# Substitutions in a minibinder against an Aliidongia thioesterase

The target was a thioesterase from Aliidongia, possibly a single domain of the full protein.

Target sequence: MTEKLAVITPHPSAFNEAVGLRLVDWIEGRATVELDVTGDHLNRSGYVHGGVLMTLIDVACGYAGTWSPTAEGARLCVTLDLTTSFVAPACGGRLTTVATVTGGGRKIYFARAEVRDEAGQLLAMGQGSFRYR

The site was a face of β-strands with an adjoining loop, and the binder was a helical protein of 76 residues.

Starting binder: SPLTPTEQIRAIVEEYYAAALKLPESDRRREIVEDNEFILEYISKVVAKENNGEEVTAEEYDNVGRLLRYARRLAQ

Structure prediction before any mutation:
């Protein structure tokens, strides 16, 4: 796996910190985000809330297309469209989301992401479009 | 011959673009115009692939659909 490079990681947003999301690998066109599940992430049935899985996908896709060799060159984006499929439930542990850019250009890029548990089981997947600011 | 589905989508976005050009000058107008130009460029590349007999992937068609939805939203 690619180690975290010498690229300066931007300060995580207050939202990302409040949810507990961590950017753990970031290279051009690809990002890996982790979440250690707590009780605050669970729905009433004791499974990881679908909104948490969607958030992991959205955040990871946003990082995937905005990598920069310097923090000063980092771009911002907004999500235009995100489609998520929920494949299997999770109730704890560490979730890993890997997002990759799949296409686009100067104004809009496309990305996809997969959320997996520690055993590598696919929990959710998504894809969407993102506009550079 | 009748327009292909991708050509029909392009024609719709061309109408959105023409309407955007009539908006009063503003930062918002510039943003809408620039985004529509990108969208038309992308769709036109897909149309060109179709016309040349080149393969268009399912992902490229999905992206055309995503861009149409965005262009429609910009027009509202």
């Amino acid at each position: 796996m690619t180690e975290k490079l010498a690229v300066i990681t931007p300060h995580p947003s207050a939202f990302n910190e409040a949810v507990g999301l961590r950017l753990v690998d970031w290279i051009e066109g690809r990002a890996t985000v982790e979440l250690d599940v707590t009780g605050d992430h669970l729905n009433r049935s004791g499974y990881v809330h679908g909104g948490v899985l969607m958030t992991l996908i959205d955040v990871a896709c946003g990082y995937a297309g905005t990598w920069s060799p310097t923090a000063e060159g980092a771009r911002l984006c907004v999500t235009l469209d995100l489609t998520t499929s929920f494949v299997a439930p999770a109730c704890g542990g560490r979730l890993t989301t890997v997002a990759t850019v799949t296409g686009g250009g100067r104004k809009i890029y496309f990305a996809r992401a997969e959320v997996r548990d520690e055993a590598g089981q696919l929990l959710a997947m998504g894809q969407g479009s993102f506009r550079y600011r | 011959s009748p327009l292909t589905p991708t050509e029909q989508i392009r024609a719709i976005v061309e109408e959105y673009y023409a309407a955007a050009l009539k908006l009063p000058e503003s930062d918002r107008r510039r943003e809408i115009v620039e985004d529509n130009e990108f969208i038309l460029e992308y769709i036109s590349k897909v149309v060109a692939k179709e016309n040349n007999g080149e393969e268009v992937t399912a992902e490229e068609y999905d992206n055309v659909g995503r861009l149409l939805r965005y262009a429609r939203r910009l027009a509202q």

All structures and binding outcomes here came from computation, not experiment.

Binder helix 2 lay against the target's G105–K107 loop and R131, while helix 3 crossed the strands bearing L80, D81, I108 and F110. Each mutant was built on the best design so far and compared with it.

## The strand face and its borders

Y70->Q + R73->A was predicted to impair binding severely. In helix 3, Y70 had rested on target L80 and I108 and hydrogen-bonded to R131, while R73 bonded to the backbone of target L80. The mutant could not be placed reliably, perhaps because this end of the helix lost both anchors.

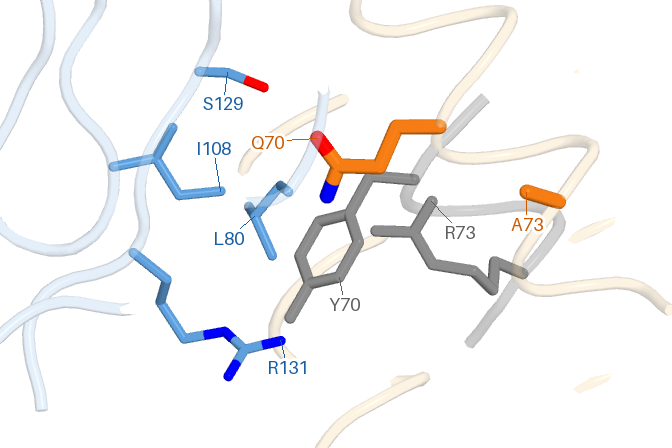
Y70->Q + R73->A near target L80, I108 and R131, with old side chains gray, new ones orange and target residues blue. Only one of the repeated predictions is pictured each time, with dashes for its possible hydrogen bonds; only those that persist from model to model count as bonds in the text.

E31->F + F38->K, in helix 2, was predicted to be very damaging, with no dependable complex. E31 had formed a salt bridge with target R131, and F38 had covered target G104, G105, K107 and I108. A lysine beside that basic loop could be repelled, though either substitution might have been responsible.

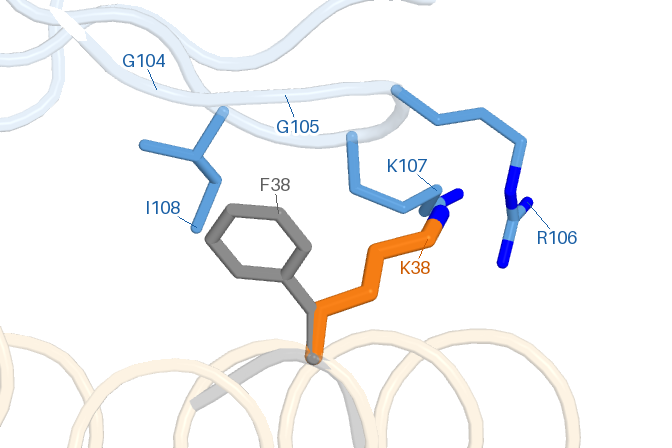
F38->K, overlaid on the earlier pose, beside target G104–I108.

I39->T + N63->F was predicted to impair binding greatly. I39 in helix 2 had grazed target I108, and N63 in helix 3 had lain against target F110. Phenylalanine may have been too bulky there, but the binding mode was too uncertain to tell.

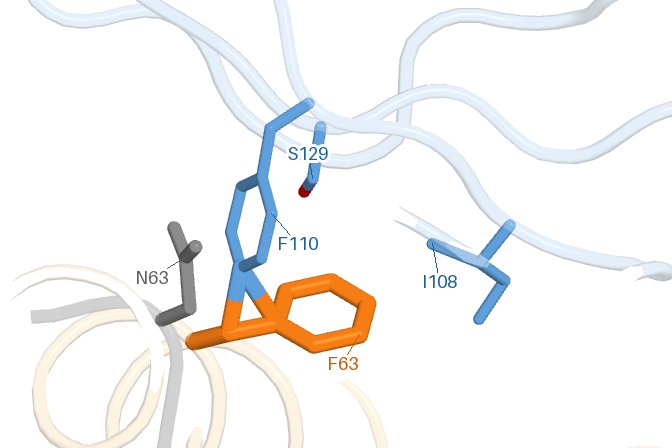
N63->F near target I108, F110 and S129.

E59->D + Y70->W, in helix 3, was predicted to be tolerated, without gain. D59 exchanged contact with target T102 for a salt bridge to R112. W70 kept target L80 but lost I108 and R131, and binder E31 also let go of R131. Gains and losses may have cancelled, and neither substitution was kept.

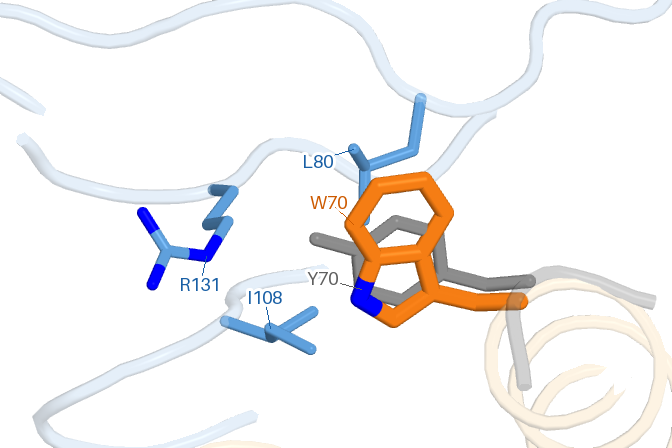
Y70->W among target L80, I108 and R131.

S44->D was predicted to improve binding and was carried forward. Neither side chain at this helix 2 position touched the target consistently, so contacts did not explain the gain. Long-range attraction to the basic site was one possibility.

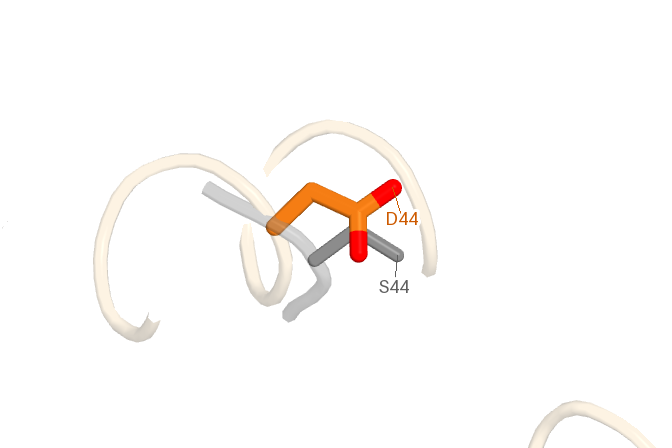
S44->D, with no target residue close enough to draw.

## The loop and the charged side chains around it

F38->Q + L67->V was predicted to be damaging. Q38 hydrogen-bonded to the backbone of target R106 and K107 but left G104. In helix 3, the shorter V67 kept target F110 but lost I108, and binder E59 lost its hydrogen bond to target T102. Thinner hydrophobic packing may have outweighed the new bonds.

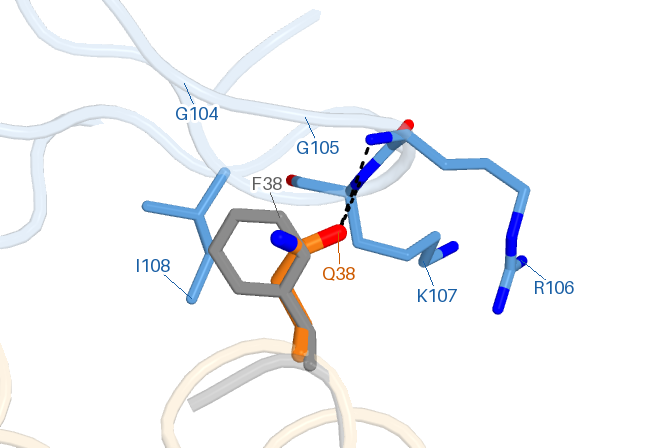
F38->Q beside target G104–I108.

D35->N alone was predicted to impair binding sharply. Its salt bridge from helix 2 to target R131 became a neutral hydrogen bond, and the interface shifted: binder E34 swung from target K107 to R131, while Y42 and K45 reached target G104. Since the two side chains are similar in size, the charge probably mattered.

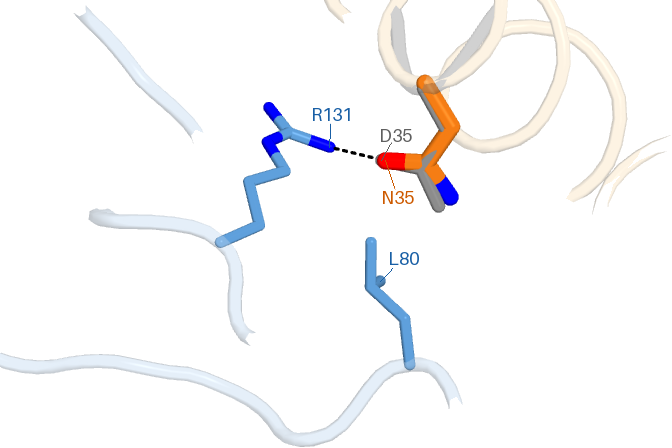
D35->N near target L80 and R131, with the old binder overlaid on the new pose.

Y42->M + E59->Q was predicted to leave binding about the same and was not kept. In helix 2, M42 met target G104 where tyrosine had met F110. Q59 only brushed target T102, giving up a hydrogen bond and the salt bridge that E59 by then made with target R112. Those contacts seemed dispensable.

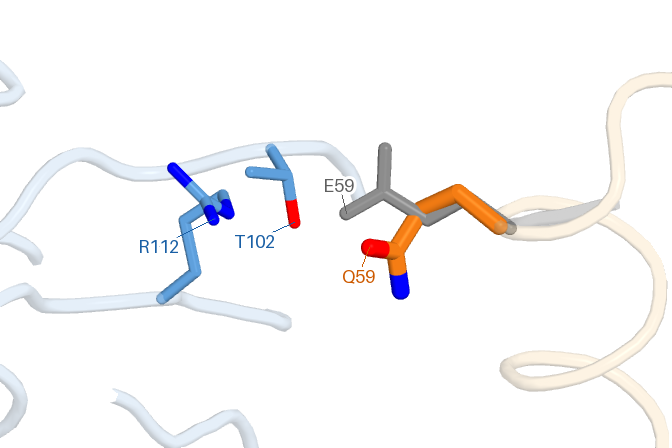
E59->Q near target T102 and R112.

D35->A + R66->K was predicted to be highly damaging and gave no reliable complex. Alanine removed the charge facing target R131. In helix 3, R66 had paired with target D81, hydrogen-bonded to T83 and lain along Q127 and G128, a spread lysine might not match. The loss of D35 could have been enough by itself.

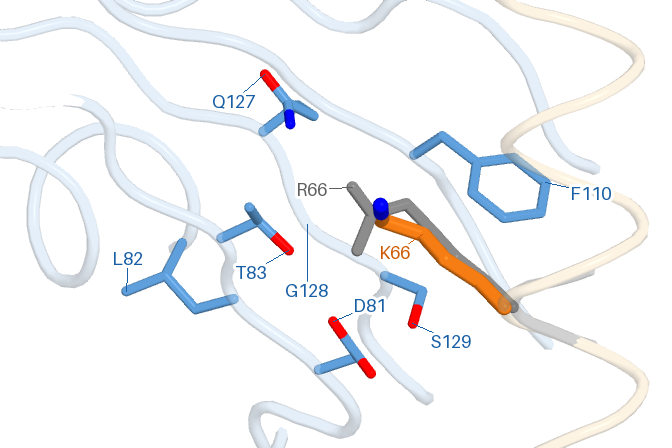
R66->K near target D81, T83, Q127 and G128.

N63->I was predicted to impair binding severely, leaving the binder without a convincing position. Asparagine had sat against target F110, where a hydrophobic residue might seem suitable. Together with the phenylalanine mutant, this suggested that the spot suited a small polar side chain better.

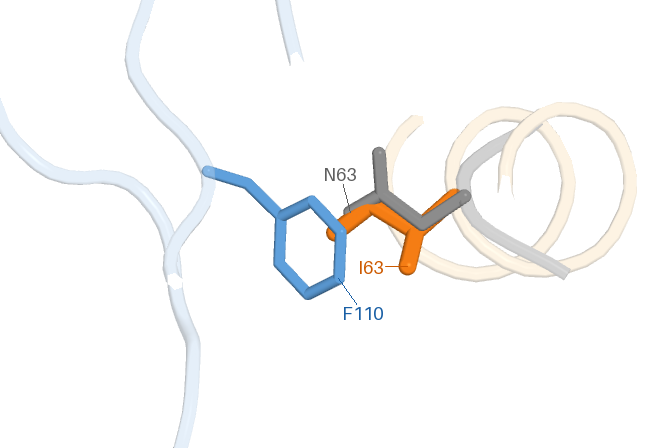
N63->I beside target F110.

For F38->Y + D62->S, the prediction was weaker binding. Y38 hydrogen-bonded to the backbone of target G105 and I108 but no longer covered G104. In helix 3, S62 lost the aspartate's marginal contact with target Q127. Again, new bonds to the loop brought no net benefit.

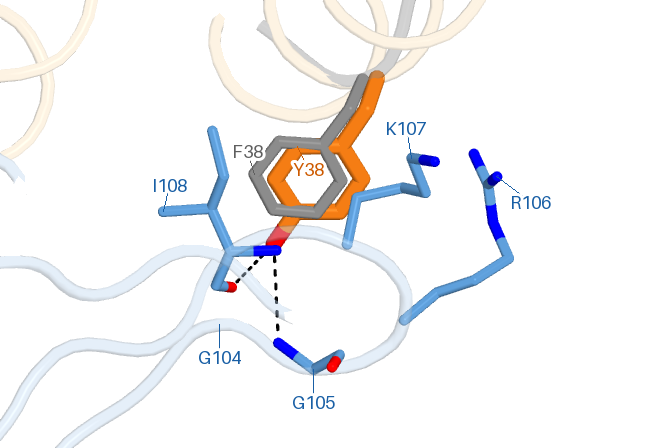
F38->Y beside target G104–I108.

F38->Q + R66->Q was predicted to impair binding. Q38 bonded to the backbone of target K107 and I108. Q66 found hydrogen bonds to target S129 but gave up the salt bridge with D81 and the bond to T83, plausibly a poor exchange.

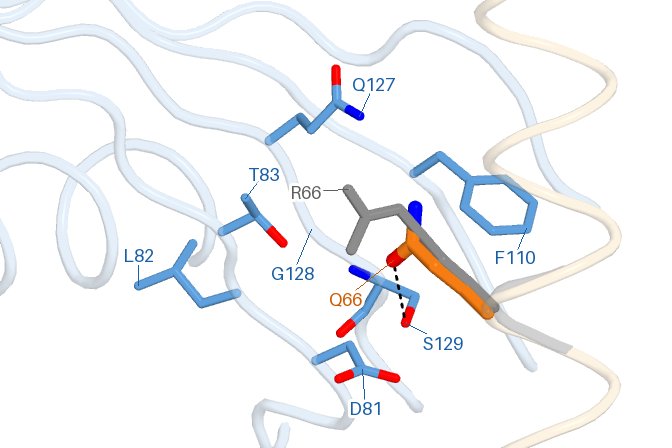
R66->Q near target D81, T83 and S129.

## Along helix 2 and across to helix 3

E31->M + K45->R was predicted to be advantageous, and both substitutions were kept. E31 by then only skimmed target R131, whereas methionine lay against it. R45, in helix 2, just reached target G104, which lysine had not steadily done. Closer packing may have helped, even though binder R69 lost its salt bridge to target D81.

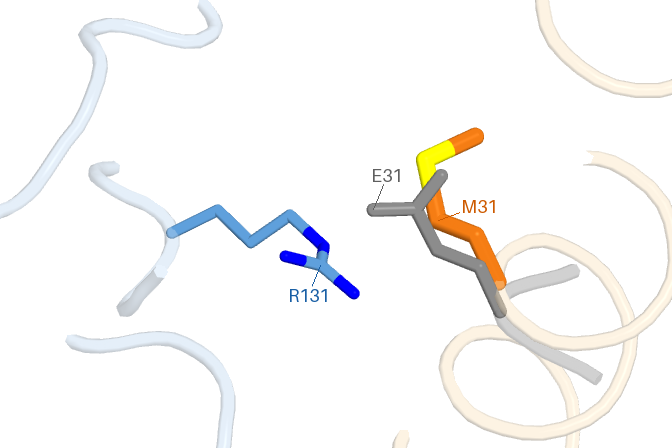
E31->M beside target R131.

D35->Q + F38->V was predicted to be severely damaging, and no trustworthy complex emerged. Glutamine removed the charge that had paired with target R131, while valine offered the target loop neither a broad ring nor a polar group.

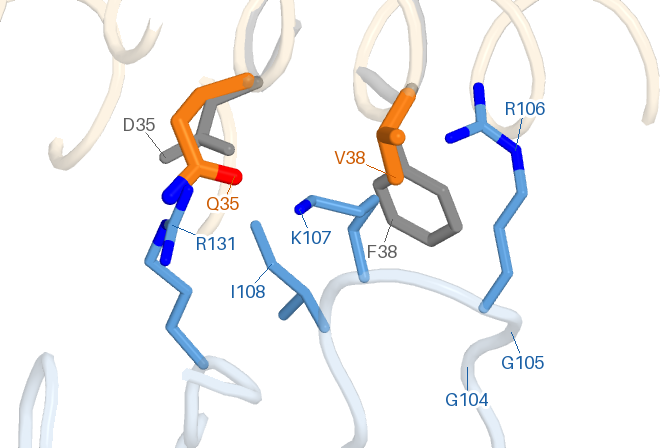
D35->Q + F38->V, overlaid on the earlier pose, near target R131 and G104–I108.

E34->L + E41->Q was predicted to impair binding heavily. These helix 2 glutamates had formed salt bridges with target K107 and R106, respectively. With both neutralized the binder's placement became uncertain, suggesting that the loop needed acidic partners.

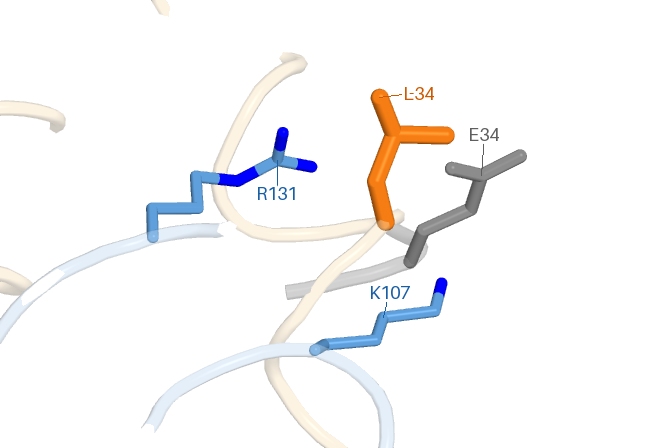
E34->L near target K107 and R131.

E41->N + R45->M was predicted to be damaging. The salt bridge to target R106 and the light touch on G104 both disappeared, and binder F38 slipped off target K107. Binder R69 regained target D81, apparently too little to offset the looser hold on the loop.

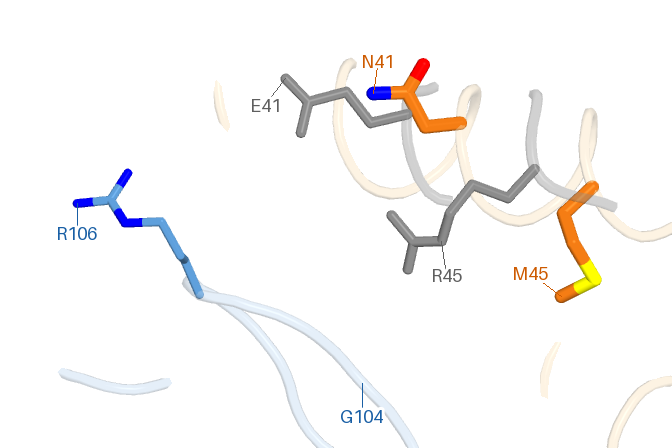
E41->N + R45->M near target G104 and R106.

With Y70->D + R73->E, binding was predicted to be much weaker, and the complex was poorly defined. The ring on target L80 and I108 was gone, as was the donor to the L80 backbone. The new acids may also have been repelled by target D81.

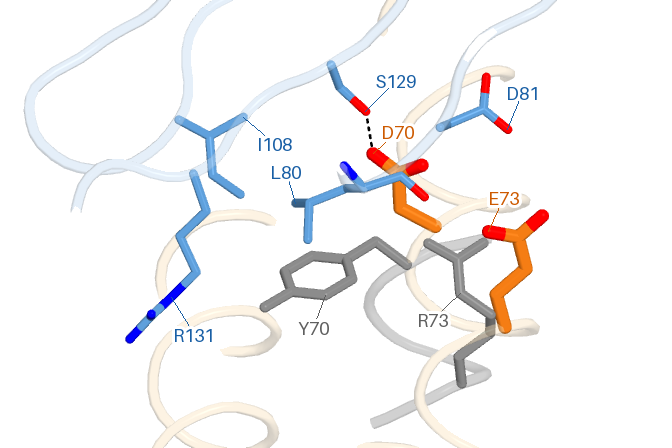
Y70->D + R73->E near target L80, D81 and I108.

E34->D + R66->I was predicted to impair binding markedly. The shorter D34 lost the salt bridge to target K107 and only grazed the loop. I66 kept target F110 but lost D81 and Q127. Binder R69 paired with target D81 instead, evidently without making up the loss.

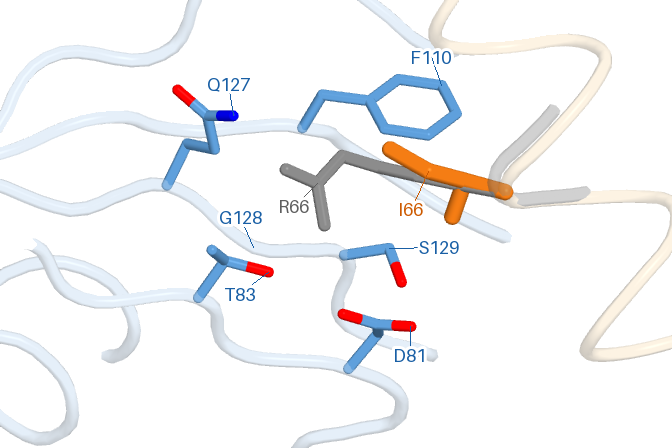
R66->I near target D81, F110 and Q127.

L23->Q + F38->D was predicted to improve binding greatly and was kept. Position 23, in a binder loop, had no lasting target contact before or after. D38 hydrogen-bonded to the backbone of target R106, K107 and I108. Binder I39 settled against target I108, while Y42 met target G104 and R45 bonded to its backbone. A small, charged acceptor may have suited this basic loop better than the neutral glutamine or tyrosine, though D38 was never tested alone.

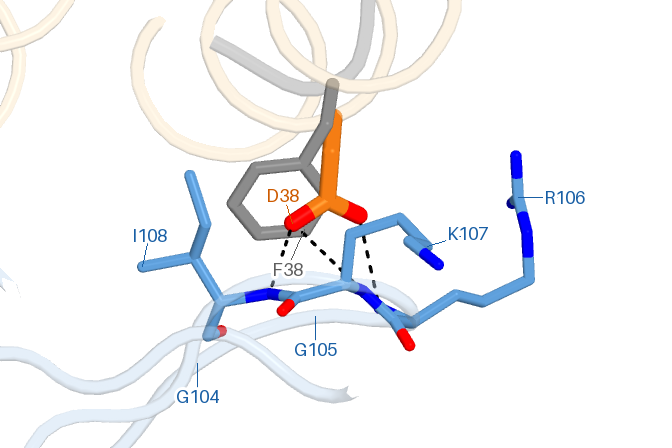
F38->D beside target G104–I108.

## What this target wants from a binder

The best design overall carried L23->Q + E31->M + F38->D + S44->D + K45->R. It had a confidently modelled interface and was predicted to bind far better than the starting design.

Final binder: SPLTPTEQIRAIVEEYYAAALKQPESDRRRMIVEDNEDILEYIDRVVAKENNGEEVTAEEYDNVGRLLRYARRLAQ

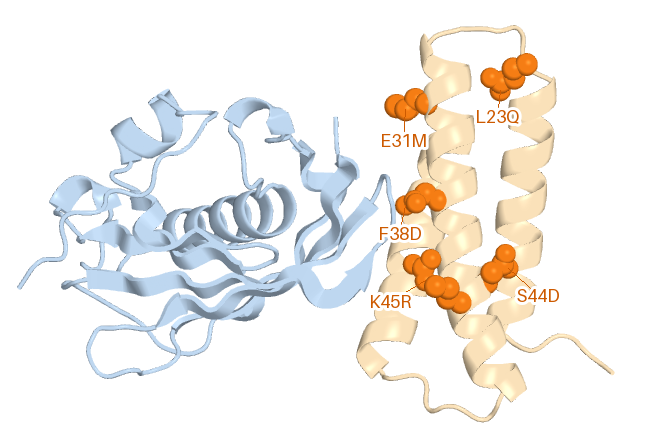
The final complex, with the target pale blue, the binder pale orange and the substituted side chains as orange spheres.

On helix 2, the predictions favored acids facing the target's basic residues: D35 for target R131, D38 for the loop backbone and E41 for target R106. Binder M31, I39, Y42 and R45 added contacts around them, and D44 helped without a steady contact.

On helix 3, they favored a small polar N63 against target F110, R66 spanning target D81 and T83, L67 over target I108 and F110, and an aromatic residue at 70 on target L80, with R73 bonding to its backbone. Binder positions 42 and 59 appeared more forgiving.

The clearest things to avoid, each predicted from a single substitution, were neutralizing binder D35 and putting a branched hydrophobic residue at 63. Paired substitutions also argued against replacing binder R66, stripping the acids that faced the loop, or removing the ring at 70 together with R73.